The target, a conserved DbpA homolog and DNA-binding protein: MQKLQNTEKILIILSHGCATLERLEEKTGIPREELLVYLTRLYNRGLIYRKWQKYGGKKFREYCLKNRDEILR

The starting binder, a nanobody: QWQLVESGGGLVQAGGSLRLSCTASGFTISNYMMGWYRQTAGNEREWVAFITTAGGTIYADSVKGRFTISRDNAKNTVYLQMNSLKPEDTAVYYCAALDPNTLTKSWGQGTPVTVSS

Structure prediction before any mutation:
Amino acid sequence: MQKLQNTEKILIILSHGCATLERLEEKTGIPREELLVYLTRLYNRGLIYRKWQKYGGKKFREYCLKNRDEILR
Amino acid sequence: QWQLVESGGGLVQAGGSLRLSCTASGFTISNYMMGWYRQTAGNEREWVAFITTAGGTIYADSVKGRFTISRDNAKNTVYLQMNSLKPEDTAVYYCAALDPNTLTKSWGQGTPVTVSS
């Protein structure tokens, strides 16, 4: 068995649903500042997208895996 | 015993196609994100493609539009369809199962692919 690389950790967590930066930090153990670098890279590569969510009157950014449309082939 | 076995590698001309297969034994792939990696001599393994448990796919920029990953959970098998092959695709290709709970991955033994110009 081998440890996942940081990018792989992020992708596997997002494969189970969208996550906030706080949730990603908790699940991956990657510090927030490093996470932002990886997330920006993934976003620029078109692998993830970002959306705003509302909880308790506050807005939070979530990160989501950008799924391919397999119907389009 | 817990195993991943790759097959389908070989020698192919540039512009050609190959289909790699990866069959799991001793466990079921349905609960794992599966991936293909490749390695050239003297370099670290690099990821090529991932497929999630729900069937979502993720590709490295170098193979996007040319390679297609798929899974058949009933056959306990993952595939990599490689089209429009280039000499720089020459590598040993490894199948991997990625565990979301332990944040670890396990490898097969690899299948070599050589793309001649």

The site centres on a target helix carrying Glu8, Lys9, Leu11, Ile12, Ser15 and His16, flanked by the N-terminal loop (Met1 to Gln5) and by Leu65 on a strand. Numbering runs sequentially along each chain and follows no antibody scheme. All structures and binding outcomes here are predictions, with no measurements behind them. Each mutant is built from, and compared with, the best design so far, called the reference.

The first edit, F50R, replaces a CDR2 phenylalanine that rests on target Leu11. Predicted affinity falls sharply relative to the reference. No reliable pose emerges; a charged side chain is probably a poor partner for this leucine.

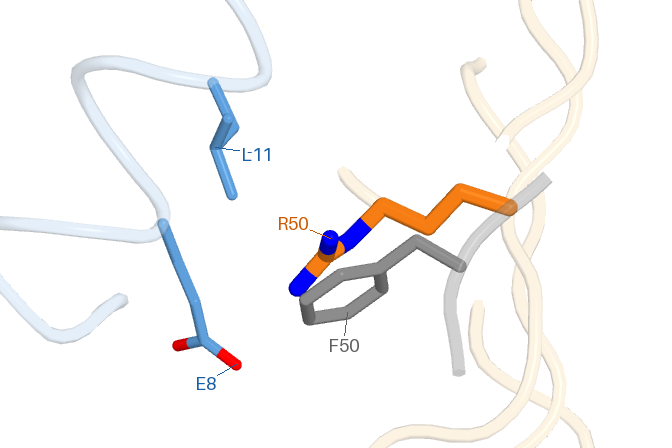
F50R beside target Glu8 and Leu11, with the old side chain gray, the new one orange and target residues blue. Only one of the repeated predictions is pictured each time, with dashes for its possible hydrogen bonds; the text counts only contacts that most of the models share.

M33T and T104W alter CDR1 Met33, which lies against target Leu11 and Ile12, and CDR3 Thr104, which meets target Met1 and Gln2. We'd expect this mutant to bind more weakly than the reference. Its placement is uncertain, and the cost cannot be assigned to either edit.

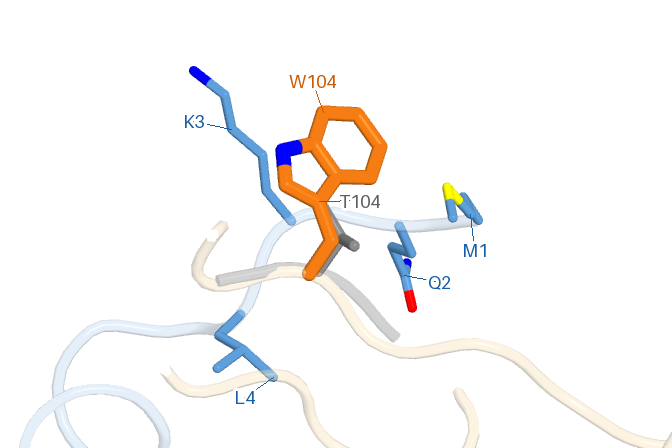
T104W with target Met1 through Leu4.

M33W puts tryptophan in place of the same methionine, over target Leu11 and Ile12. With this edit, the binder is predicted to bind about as strongly as the reference. Trp33 keeps both contacts and adds target Ser15. The pose shifts, bringing binder Trp47 against target Leu47 and binder Ile58 against target Ile71. A larger hydrophobic residue seems tolerated without benefit, and Met33 stays.

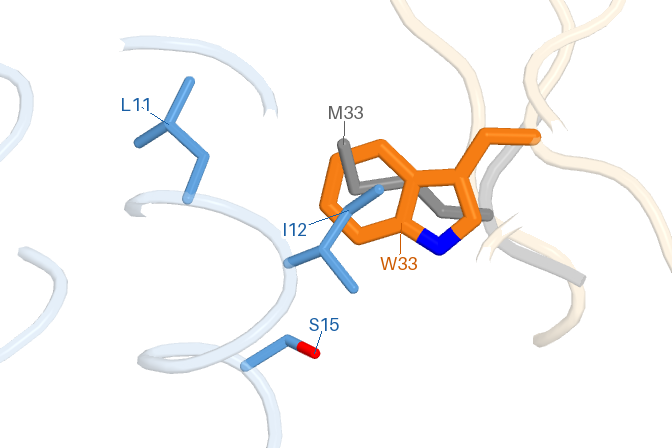
M33W with target Leu11, Ile12 and Ser15.

T57W changes a CDR2 threonine that grazes target Arg68, and T104Q accompanies it beside target Met1 and Gln2. The modelled grip loosens. There is no dependable pose to show why, or which edit matters.

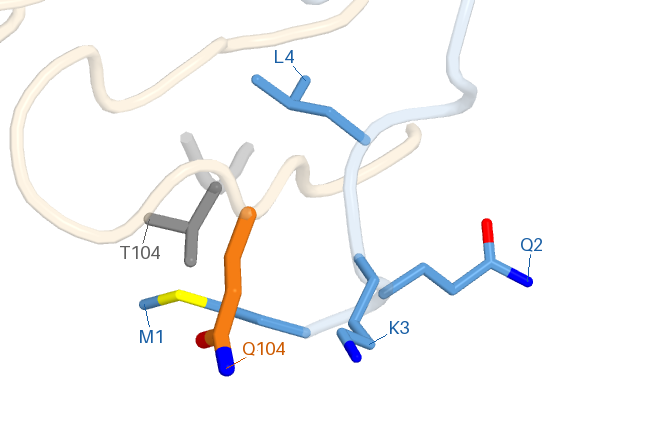
T104Q with target Met1 through Leu4.

K105E reverses a CDR3 charge. Lys105 forms a salt bridge with target Glu8, contacts target Gln2 and Leu4, and shares a backbone hydrogen bond with that glutamine. In the prediction, the change seems to hurt. The new pose is unreliable, but trading attraction to Glu8 for repulsion is a likely cause.

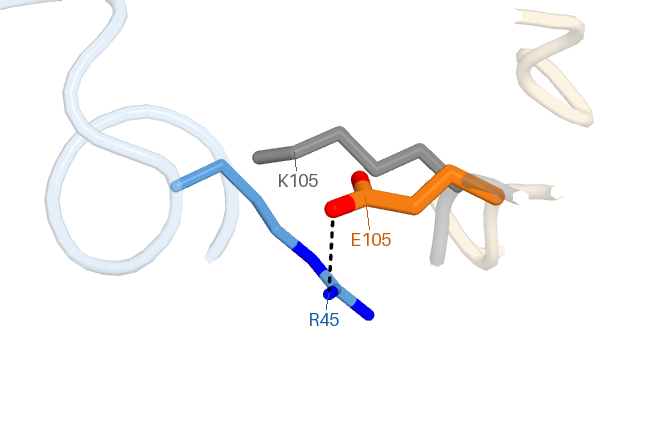
K105E and target Arg45, with the old binder overlaid on the new pose.

D99T replaces a CDR3 aspartate that only brushes target Leu4 and Ile12. Computed affinity decreases from that of the reference. The mutant cannot be placed with confidence; since Asp99 touches so little, it may serve to shape the loop.

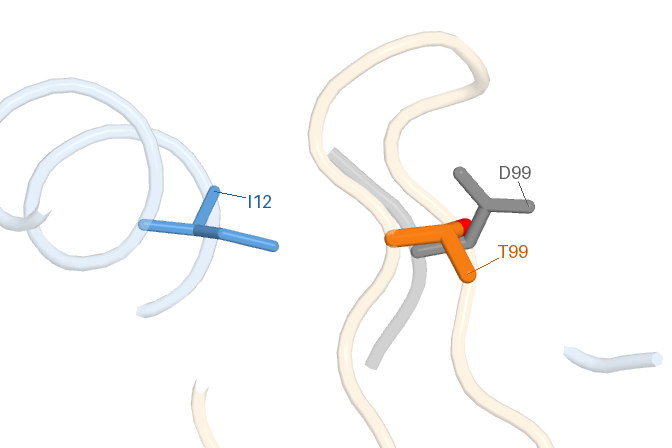
D99T with target Ile12.

G56V and N101K alter CDR2 Gly56, in marginal contact with target Asn67, and CDR3 Asn101, which has no consistent target partner. For this mutant, we'd expect much stronger binding than the reference's. The pose shifts, yet Val56 still only skims Asn67 and Lys101 finds no lasting partner. The contacts do not explain the gain, and neither edit can be credited alone. Both are carried into the new reference.

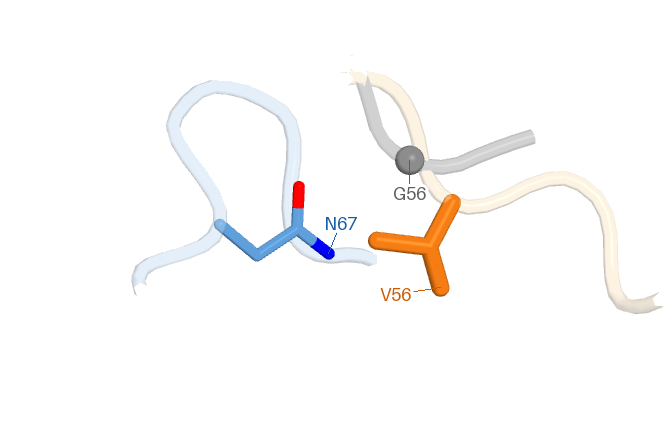
G56V with target Asn67.

P100H replaces the CDR3 proline lying against target Ile12 and His16. So edited, the binder is predicted to bind more strongly. His100 keeps both partners; its ring may fit this partly polar patch better, or losing proline may let the loop relax. The reference now includes P100H.

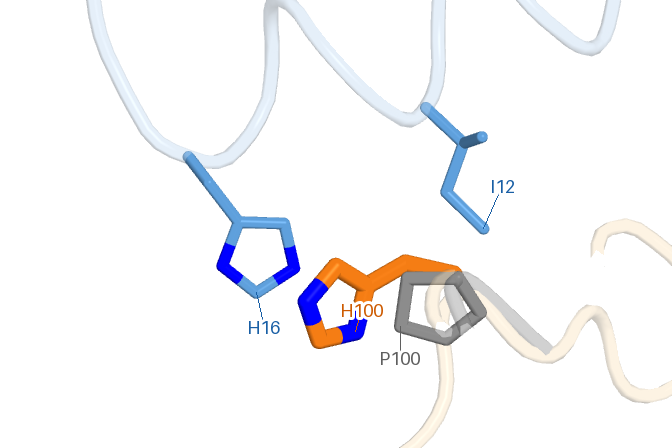
P100H with target Ile12 and His16.

T104E puts an acid where threonine meets target Met1 and Gln2. The predicted grip slackens. Glu104 touches the same residues, so contacts alone give no reason. A small, beta-branched residue may better support the backbone hydrogen bonds made by its neighbours on both sides.

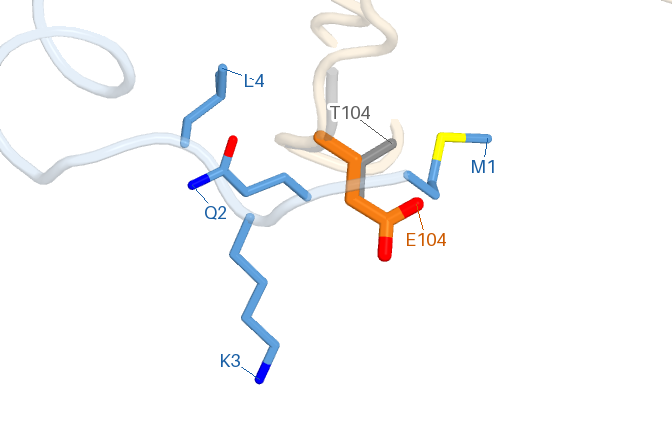
T104E with target Met1 through Leu4.

L103R and T104L edit that threonine together with CDR3 Leu103, which sits against target Leu4 and Lys9 and shares a backbone hydrogen bond with Leu4. The pair seems to hurt predicted binding badly. No trustworthy pose results, though arginine would plausibly be unwelcome between a leucine and a lysine.

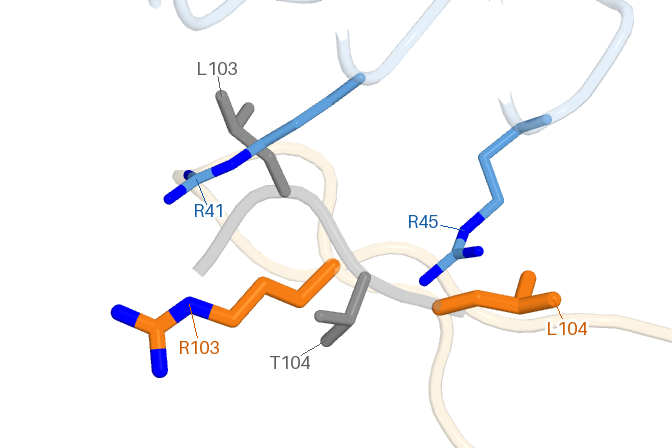
L103R and T104L with target Arg41 and Arg45, the old binder overlaid on the new pose.

L103K changes only the leucine facing target Leu4 and Lys9. Predicted affinity drops far below the reference's. The pose is again uncertain, but a positive residue here is enough for a large loss, probably through poorer hydrophobic packing and repulsion from Lys9.

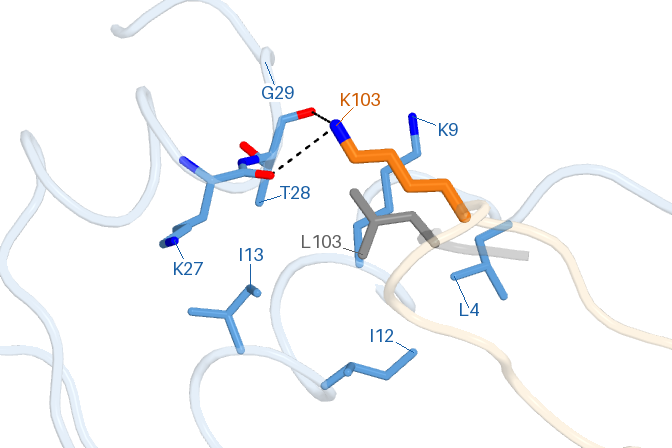
L103K with target Leu4, Lys9, Ile12, Ile13, Lys27 and Thr28.

I58W enlarges a CDR2 isoleucine that, in the current reference, touches target Leu11 and Leu65. We'd expect far weaker binding from this mutant. Trp58 retains both contacts and reaches target Leu47, so no lost partner accounts for the result. The rigid ring may fit between the leucines less well than a compact aliphatic group.

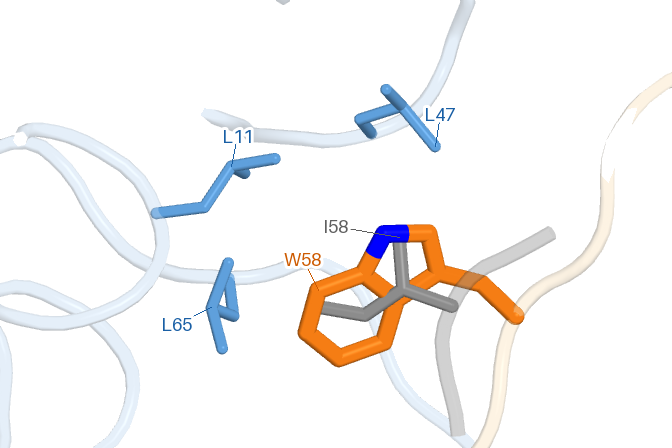
I58W with target Leu11, Leu47 and Leu65.

T52S removes a methyl group from the CDR2 threonine resting on target Ser15. With this edit, the binder is expected to bind less strongly. Ser52 hardly reaches Ser15, although binder Leu103 picks up target Thr28. The methyl likely provides useful close packing.

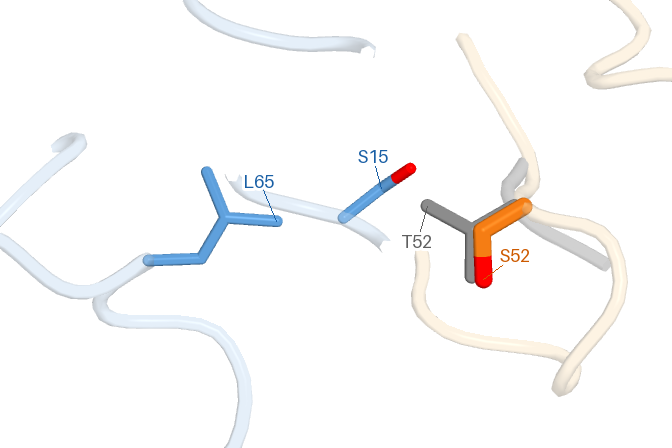
T52S with target Ser15 and Leu65.

L98F and H100D alter CDR3 Leu98, now against target Leu4, and His100, against target Ile12 and His16. The computed grip loosens greatly. Phe98 adds a contact with Ile12, while Asp100 keeps Ile12 and hydrogen-bonds to His16. Binder Lys64 also comes near the like-charged target Arg68. Crowding, partial burial of the acid or this repulsion could each contribute.

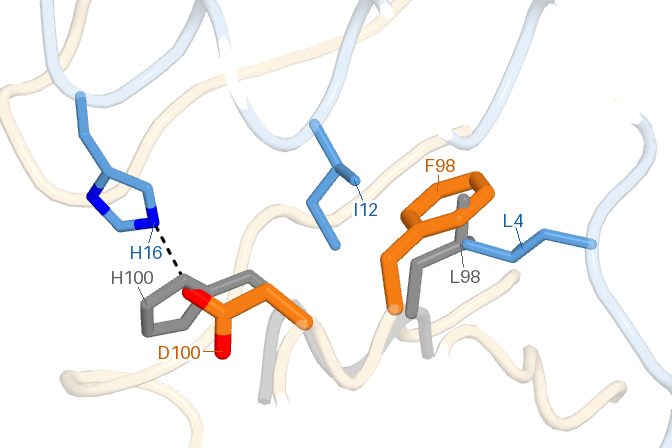
H100D and L98F with target Leu4, Ile12 and His16.

T52L and L103W enlarge the threonine on target Ser15 and the leucine on target Leu4 and Lys9. Together they appear to hurt modelled binding severely. The old contacts at both positions persist, with Leu52 adding target Leu65 and Trp103 adding target Ile12 and Ile13. Binder Leu98 also gains Ile12, but binder His100 loses target His16. The extra bulk may displace CDR3, though neither edit is isolated.

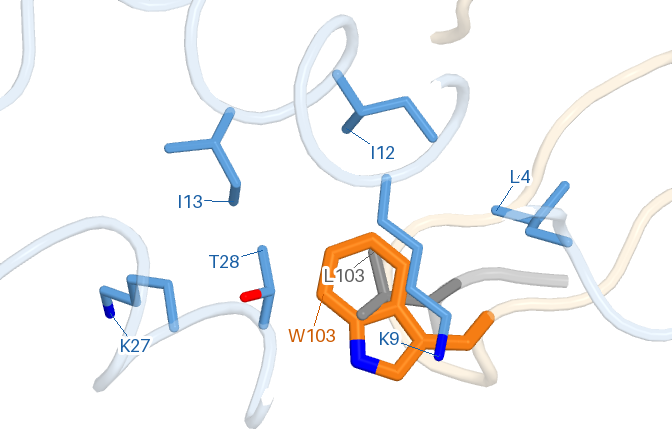
L103W with target Leu4, Lys9, Ile12, Ile13, Lys27 and Thr28.

I58F and H100Q replace the isoleucine on target Leu11 and Leu65 and the histidine on target Ile12 and His16. Predicted affinity decreases steeply against the reference. Phe58 loses Leu11, Gln100 keeps its partners and hydrogen-bonds to His16, and binder Thr104 gains target Lys3. A poorly fitting aromatic would agree with I58W, but H100Q may share the cost.

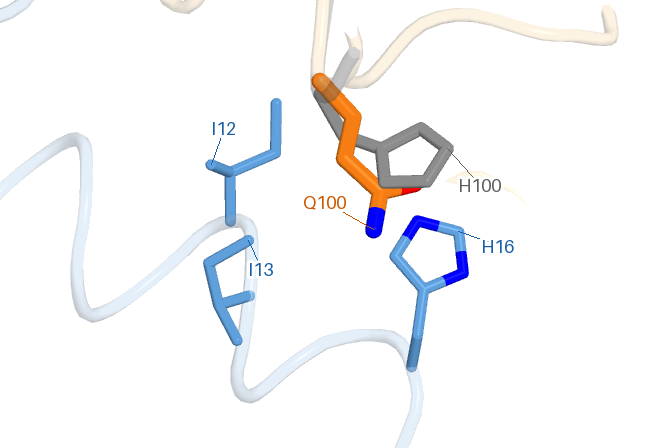
H100Q with target Ile12, Ile13 and His16.

T53P and L98T change a CDR2 threonine at the fringe of target His16 and the leucine contacting target Leu4. We'd expect binding well below the reference's. No convincing pose is found. Proline could distort CDR2, or threonine could cover Leu4 poorly; the two cannot be separated.

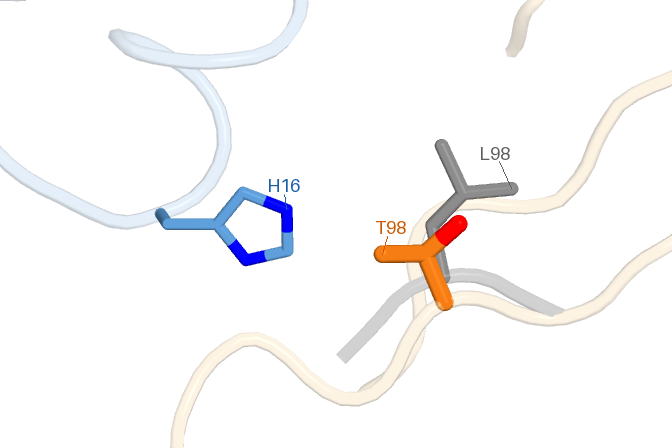
L98T and target His16, with the old binder overlaid on the new pose.

The best design overall carries G56V, N101K and P100H: QWQLVESGGGLVQAGGSLRLSCTASGFTISNYMMGWYRQTAGNEREWVAFITTAGVTIYADSVKGRFTISRDNAKNTVYLQMNSLKPEDTAVYYCAALDHKTLTKSWGQGTPVTVSS

It is predicted to bind far better than the starting nanobody, with moderate confidence in the modelled interface. In this model, binder Val56 lies against target Asn67 and Arg68.

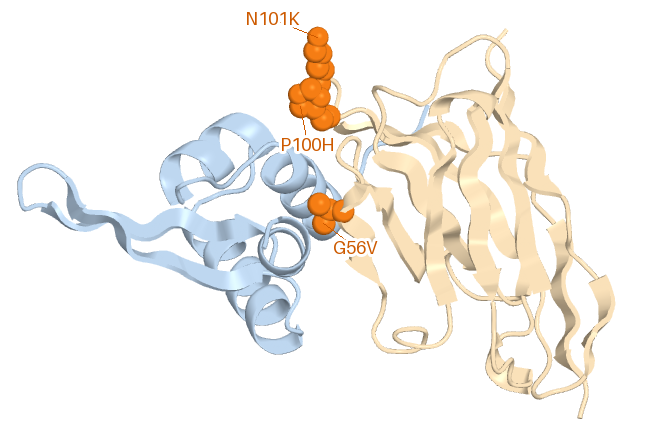
The final complex, with the target pale blue, the binder pale orange and the side chains from G56V, P100H and N101K as orange spheres.

The predictions favor a binder that covers the target's helix with hydrophobic side chains and pairs CDR3 with its N-terminal loop. On the helix, binder Phe50 and Ile58 cover target Leu11, binder Met33 and His100 cover target Ile12, and binder Thr52 meets target Ser15. Position 100, which also reaches target His16, does better with histidine than proline, and position 33 tolerates tryptophan. Along the loop, binder Leu98 and Leu103 contact target Leu4, while the backbones of binder Leu103 and Lys105 bond to target Leu4 and Gln2, with threonine preferred between them. Binder Tyr37 and Lys105 give target Glu8 a hydrogen bond and a countercharge, and binder Trp107 hydrogen-bonds to target Gln2. Binder Val56 and Lys101 are best kept together, along with Asp99.

On the binder, the predictions argue against positive charge at 50 or 103, glutamate at 104 or 105, serine at 52 and aromatic bulk at 58. Aromatics at 98 and 103 are also suspect, though seen only in paired edits. Close fit appears to matter more than reach, since several mutants touch additional target residues and still lose predicted affinity.